The target was a polymerase beta nucleotidyltransferase domain-containing protein.

Target sequence: MISEKDKEIIIKYSKKYNVSSVILFGSSTRNDRESNDIDIGVKGIEPGLFFDFYAELYKNLSKPVDLIDLSKKSLFSKLVEKRGIRIYGCSCYR

Starting nanobody, numbered sequentially along the chain: QVQLQESGGGLVQAGGSLRLSCAVSGSTFSSYRYGWYRQAPGKQREFVASINPFGLTAYRDSVKGRFTISRDNAKNTVYLQMNSLKPEDTAVYYCNAKKFREYYVPGRPNYWGQGTQVTVSS

Modelled complex:
């Protein structure tokens, strides 16, 4: 699981970049141990802003970030959306 | 295929500095994310610092401002400059190499060095 501080940072930059939703996946969703990476899927980001969003997250989070654009449909993207934990999406954040 | 050899550890007094080096061989240096991790006796291995192929860096909060990770693509070497060392920094420091990918893949290549001891006396 990620820290509340890292979660708040992710939400801050998600708003700045006007993304539609952000989903945690992989080891970042586990409660029984600390992960070494923060694995994040993003949906609804302007294609030209993807790297800028990635760079902001990487520089500001307490662990290395793996960022994936979920707008590119694949079996893996569908699994992330189905099994991941949504942490940002205007009506879904709680 | 990727081999990592750490050096530069040792005994230093609190407030002192050390520079760790990680020599990388066996594969394309520039396509990996590198990191430093540490493990004290009886504790879990913890993240210290990372640097990706684009030169972006991340740090554990407790070392921010004191430690600096860098990479030299010409020398295939990763460095950790450690300043203002504290007894709490005492640990075996490990170099890590992970293949850079835009998305998570289970079992992606992940290599570790043998570690170098850093001991900070009070």
């Amino acid at each position: 699981m990620i820290s509340e501080k890292d979660k708040e940072i992710i939400i801050k930059y998600s708003k700045k970049y006007n993304v539609s939703s952000v989903i945690l996946f992989g080891s970042s969703t586990r409660n029984d141990r600390e992960s070494n990476d923060i694995d994040i899927g993003v949906k609804g980001i302007e294609p030209g802003l993807f790297f800028d969003f990635y760079a902001e997250l990487y520089k500001n989070l307490s662990k290395p970030v793996d960022l994936i654009d979920l707008s590119k449909k694949s079996l893996f993207s569908k699994l992330v959306e189905k099994r991941g934990i949504r942490i940002y999406g205007c009506s879904c954040y709680r | 295929q990727v081999q990592l050899q750490e050096s530069g550890g040792g005994l230093v007094q609190a407030g002192g500095s050390l520079r760790l080096s990680c020599a990388v061989s066996g594969s394309t240096f520039s396509s990996y994310r590198y990191g430093w991790y540490r493990q004290a006796p009886g504790k879990q291995r913890e993240f210290v610092a990372s640097i990706n192929p684009f030169g972006l860096t991340a740090y554990r909060d407790s070392v921010k401002g004191r430690f600096t990770i860098s990479r030299d693509n010409a020398k295939n070497t990763v460095y950790l400059q450690m300043n203002s060392l504290k007894p709490e920094d005492t640990a075996v420091y490990y170099c890590n190499a992970k293949k850079f990918r835009e998305y998570y893949v289970p079992g992606r290549p992940n290599y570790w060095g043998q570690g170098t001891q850093v001991t900070v006396s009070s």

All structures and outcomes described here were predicted by a structural model, and none was verified by measurement.

## Variant 1: R33I + Y104A

In the binder's CDR1, R33 formed salt bridges with target D37 and D66 and lay against P64, while Y104 in CDR3 contacted target F25, D39 and F76. Replacing both made no appreciable difference in silico. The pose shifted, with I33 only grazing target Y58 and A104 retaining F76. The contacts did not explain why losing the salt bridges cost so little.

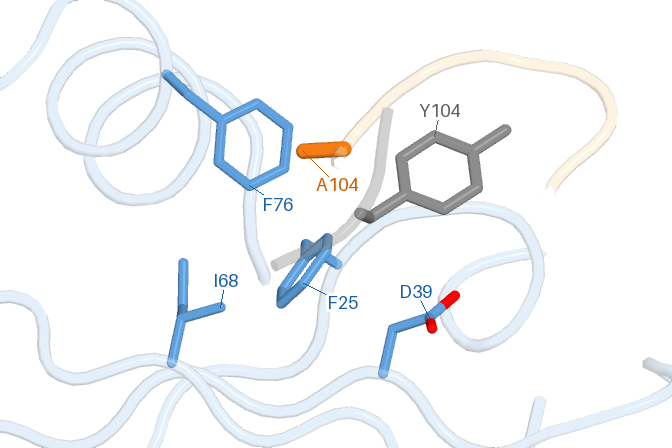
Y104A is shown near target F25, D39, I68 and F76, with the old side chain gray, the new one orange and target residues blue. Dashes in these pictures mark polar contacts in a single prediction; some don't hold up in repeat predictions, and the text doesn't count them.

## Variant 2: E102I

Binder E102, in CDR3, brushed target L67. With isoleucine there, predicted binding was about the same. I102 settled against target F50 and binder K98 gained a salt bridge to target D66, so added contacts alone did not guarantee improvement.

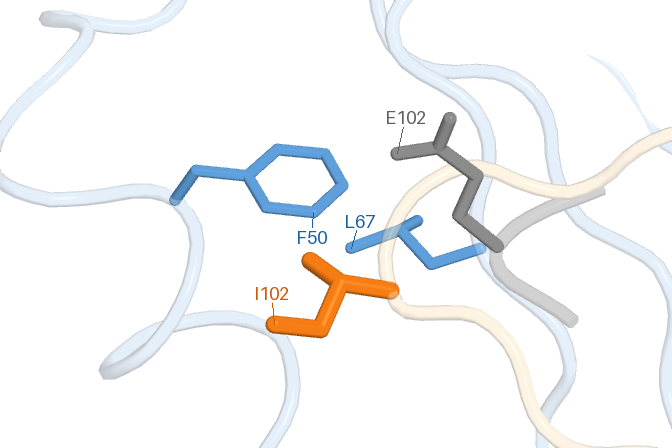
E102I is shown with target F50 and L67.

## Variant 3: Y103F + Y104I

These CDR3 mutations replaced Y103, which grazed target I68, and Y104, which rested on F25, D39 and F76. The variant matched the starting design in silico. F103 stayed peripheral, while I104 met target I68 and F76, perhaps trading one nonpolar contact for another.

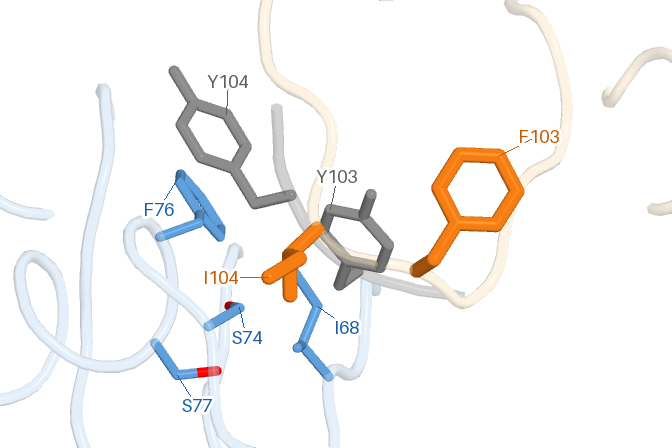
Y103F + Y104I is shown with target I68, S74, F76 and S77, the old binder overlaid on the new pose.

## Variant 4: A58Y

The binder's A58, in CDR2, sat against the target's Y58. The tyrosine variant was expected to be a weaker binder. It could not be placed reliably on the target, so its contacts were uncertain, but a large ring may not have fitted where a methyl group had.

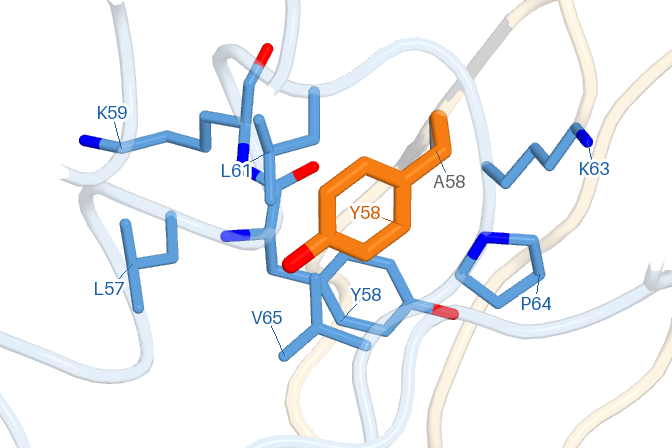
A58Y is overlaid on the earlier design's pose, with target L57, Y58, K59, L61, K63, P64 and V65.

## Variant 5: T57V

Binder T57, also in CDR2, made only glancing contact with target Y58 and K59. Valine brought neither a predicted gain nor a loss. Similar in shape, it kept the same light contacts, suggesting that the threonine hydroxyl contributed little.

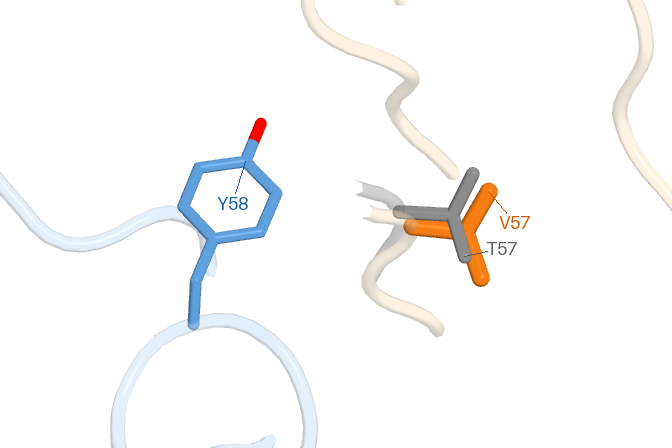
T57V is shown beside target Y58.

## Variant 6: Y103R

This mutation put a positive charge in place of binder Y103, which skimmed target I68. The computed outcome was essentially unchanged. Arginine also only skimmed I68, probably too loosely for its chemistry to matter in this pose.

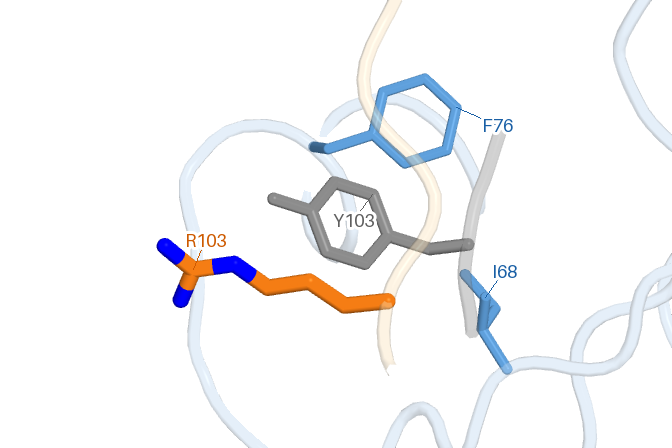
Y103R is shown with target I68 and F76.

## Variant 7: Y104I

Binder Y104, which contacted target F25, D39 and F76, was now mutated alone. The variant performed on a par with the starting design in silico, leaving that as the best design so far. I104 only grazed target I68 and F76, so the aromatic ring appeared dispensable.

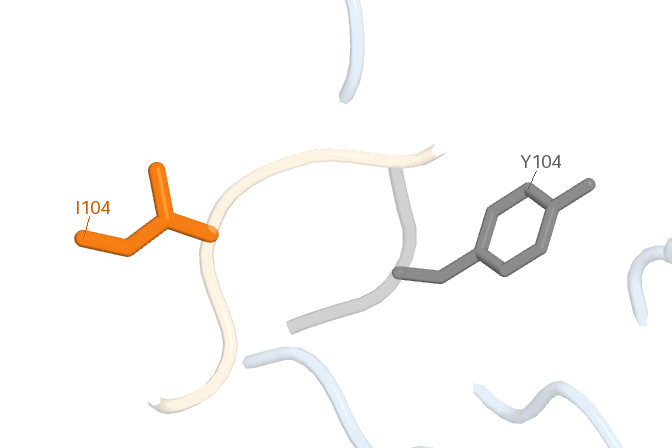
Y104I is shown with the old binder overlaid on the new pose and no target residue close enough to draw.

## Variant 8: P106G

P106, in the binder's CDR3, had no consistent contact with the target. Glycine gave a predicted gain, and this became the best design so far.

G106 made no steady contact either. Elsewhere, binder Y37 gained a hydrogen bond to the backbone of target N36, binder F54 met target Y54, and binder Y104 lost its packing against target F25 and F76. Proline restricts the backbone whereas glycine frees it, so the loop may have relaxed and let the binder seat better.

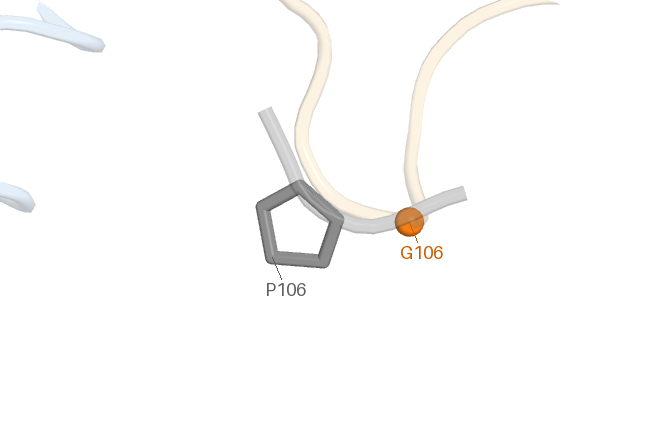
P106G is shown with the old binder superimposed on the new pose and no target residue within drawing range.

## Variant 9: S50A + Y104F

Binder S50, in CDR2, hydrogen-bonded to target Y58 and touched P64, while binder Y104 now only grazed target F76. The double mutant underperformed the P106G design in silico.

A50 kept P64 but could not form the hydrogen bond, and F104 had no steady contact. Binder R33 also lost target P64 and D66, and binder Y37 lost its hydrogen bond to N36. The missing serine hydroxyl was a plausible cause, although S50A was never tested alone.

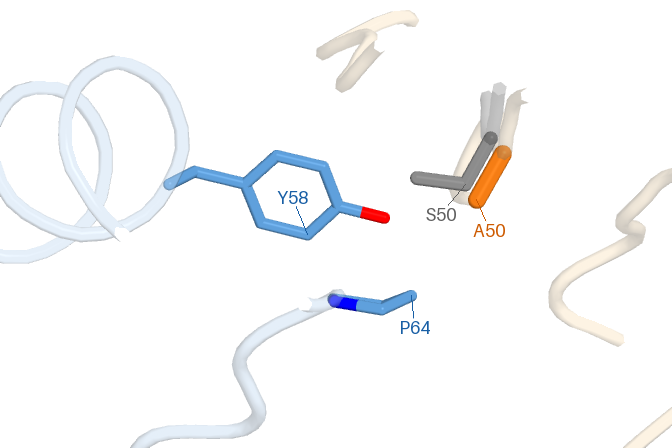
S50A is shown with target Y58 and P64.

## Variant 10: F100Y

F100, in the binder's CDR3, lay against target Y54. Adding a hydroxyl left predicted binding about where it was. Y100 kept the same contact, and its hydroxyl apparently found nothing useful to do.

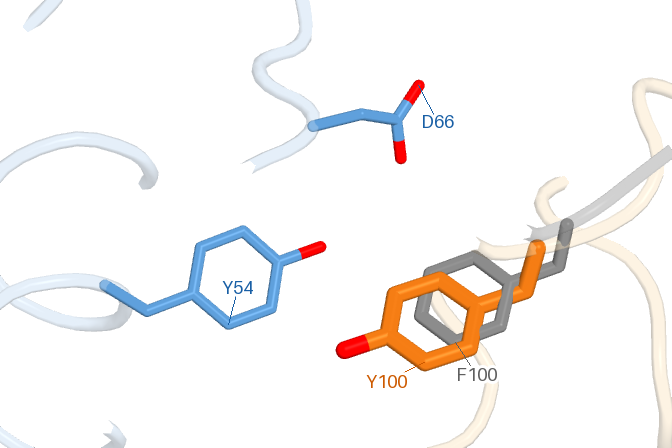
F100Y is shown with target Y54 and D66.

## Variant 11: R101K + Y104F

In CDR3, binder R101 lightly touched target F50, Y54 and L67, and binder Y104 brushed F76. These conservative mutations were neutral in silico. K101 had no consistent contact and F104 still brushed F76, suggesting that little had been at stake.

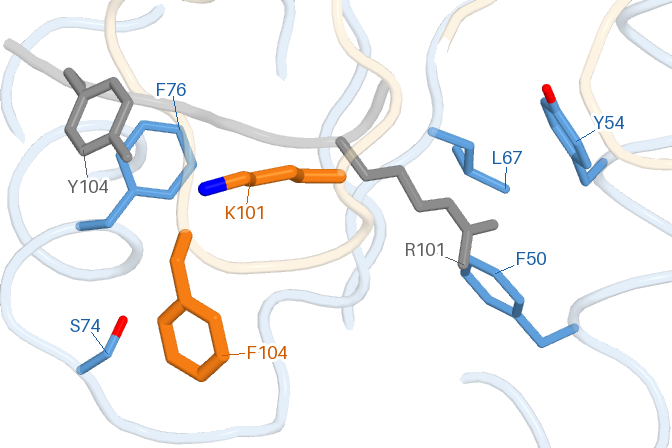
R101K + Y104F is shown with target F50, Y54, L67, S74 and F76.

## Variant 12: S50N

Asparagine replaced binder S50, the residue hydrogen-bonded to target Y58 and resting on P64. The result was a predicted loss. Yet N50 kept both interactions, and binder R108 gained a salt bridge to target D37, so the contacts did not account for it. One possibility was that the larger side chain fitted this spot less comfortably.

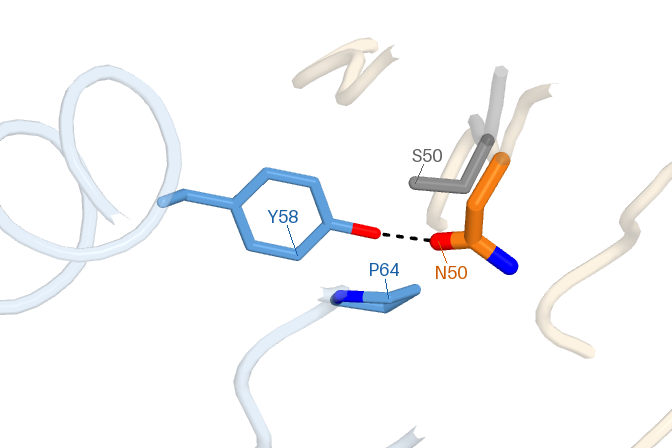
S50N is shown beside target Y58 and P64.

## Variant 13: Y103G

In the best design so far, binder Y103 nestled against target F25, I68 and F76. With glycine there, the variant was expected to be a weaker binder. G103 retained only a faint contact with F76, probably leaving a hydrophobic patch uncovered. Phenylalanine and arginine had been tolerated here, but before P106G, when this position hardly reached the target.

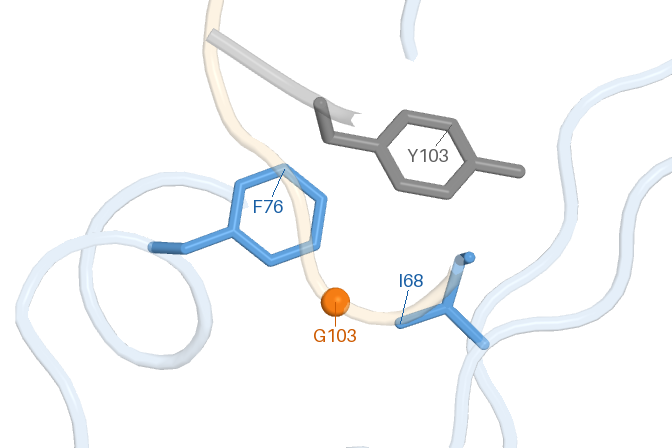
Y103G is shown with target I68 and F76, the old binder overlaid on the new pose.

## Variant 14: L56F

Binder L56, in CDR2, lay on a helical surface formed by target F51, Y54, A55 and Y58. Phenylalanine outperformed it in silico and was carried forward with P106G.

F56 contacted target Y54, A55 and Y58, while binder N52 lost its hydrogen bond to Y54. No new partner explained the gain, but a broad, flat ring may have covered this aromatic-rich surface better than a branched side chain.

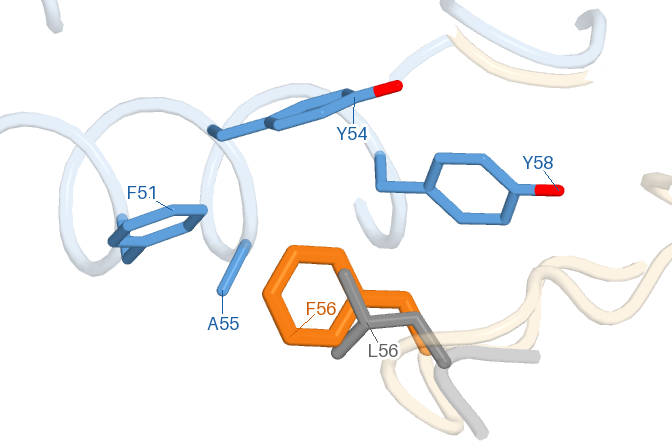
L56F is shown with target F51, Y54, A55 and Y58.

## Variant 15: F100Y + R101G

In the P106G + L56F design, binder F100 rested on target Y54, and binder R101 hydrogen-bonded to the backbone of target L67. Mutating both produced a predicted gain, and both mutations were kept.

Y100 took over the bond to the L67 backbone and added target D66 and I68 to its Y54 contact, while G101 only grazed I68. Binder E102 reached target F76, although binder D61 lost its salt bridge to target K5 and binder Y103 lost I68. Since F100Y alone had been neutral in an earlier background, removing the arginine may have opened the way for tyrosine to reach the target's strand. R101G was not tested alone, so the credit belonged to the pair.

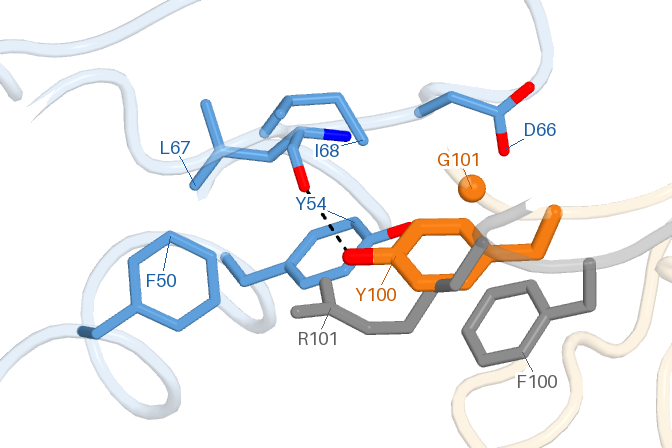
F100Y + R101G is shown with target F50, Y54, D66, L67 and I68.

## Variant 16: R108M

R108, in the binder's CDR3, formed salt bridges with target D37, D39 and D66. Uncharged methionine performed about equally in silico and was not adopted. M108 made no steady contact, but binder K98 picked up a salt bridge to D66, which may have compensated.

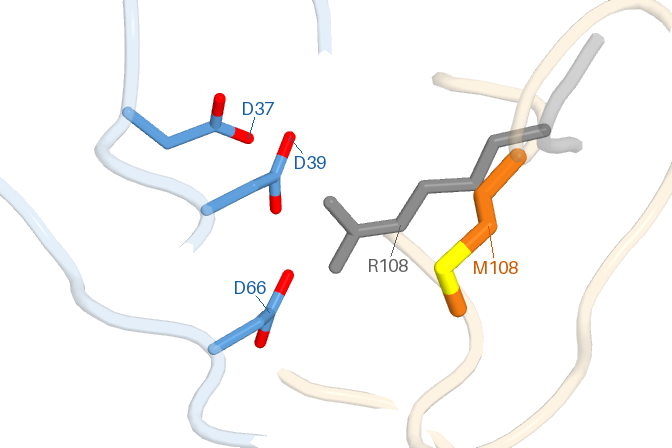
R108M is shown with target D37, D39 and D66.

## The resulting design

The best design overall carried L56F + F100Y + R101G + P106G. It was expected to be a far stronger binder than the starting nanobody, and its interface was modelled with confidence.

Final sequence: QVQLQESGGGLVQAGGSLRLSCAVSGSTFSSYRYGWYRQAPGKQREFVASINPFGFTAYRDSVKGRFTISRDNAKNTVYLQMNSLKPEDTAVYYCNAKKYGEYYVGGRPNYWGQGTQVTVSS

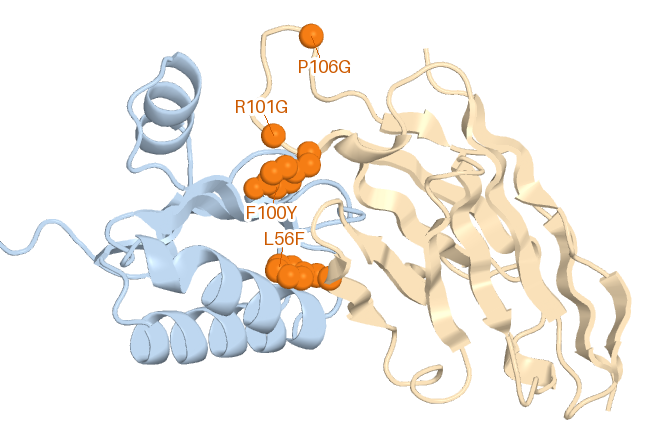
The final complex is shown with the target pale blue, the binder pale orange and the side chains that differ from the start as orange spheres.

## What the predictions favored

Against the target's helical patch of F51, Y54, A55 and Y58, the predictions favored aromatic packing, supplied by binder F54 and F56. Beside target Y58, they preferred small binder residues: a hydrogen-bonding serine at 50 and alanine at 58. In the binder's framework, F47 covered target K63 and P64, and Y37 bonded to the backbone of target N36.

Along the target strand from D66 to I68, the favored arrangement was binder Y100 paired with G101, in a loop carrying glycine at 106. That loop placed binder Y103 over target F25 and F76. Positively charged binder R33, K98 and R108 faced the target's acidic cluster of D37, D39 and D66, although variants lacking either arginine held level. Binder positions 57, 102 and 104 also tolerated change.

The predictions argued against a bulky ring at binder position 58, against replacing S50 with asparagine or probably alanine, and against removing the side chain at 103 once it covered the target's hydrophobic patch.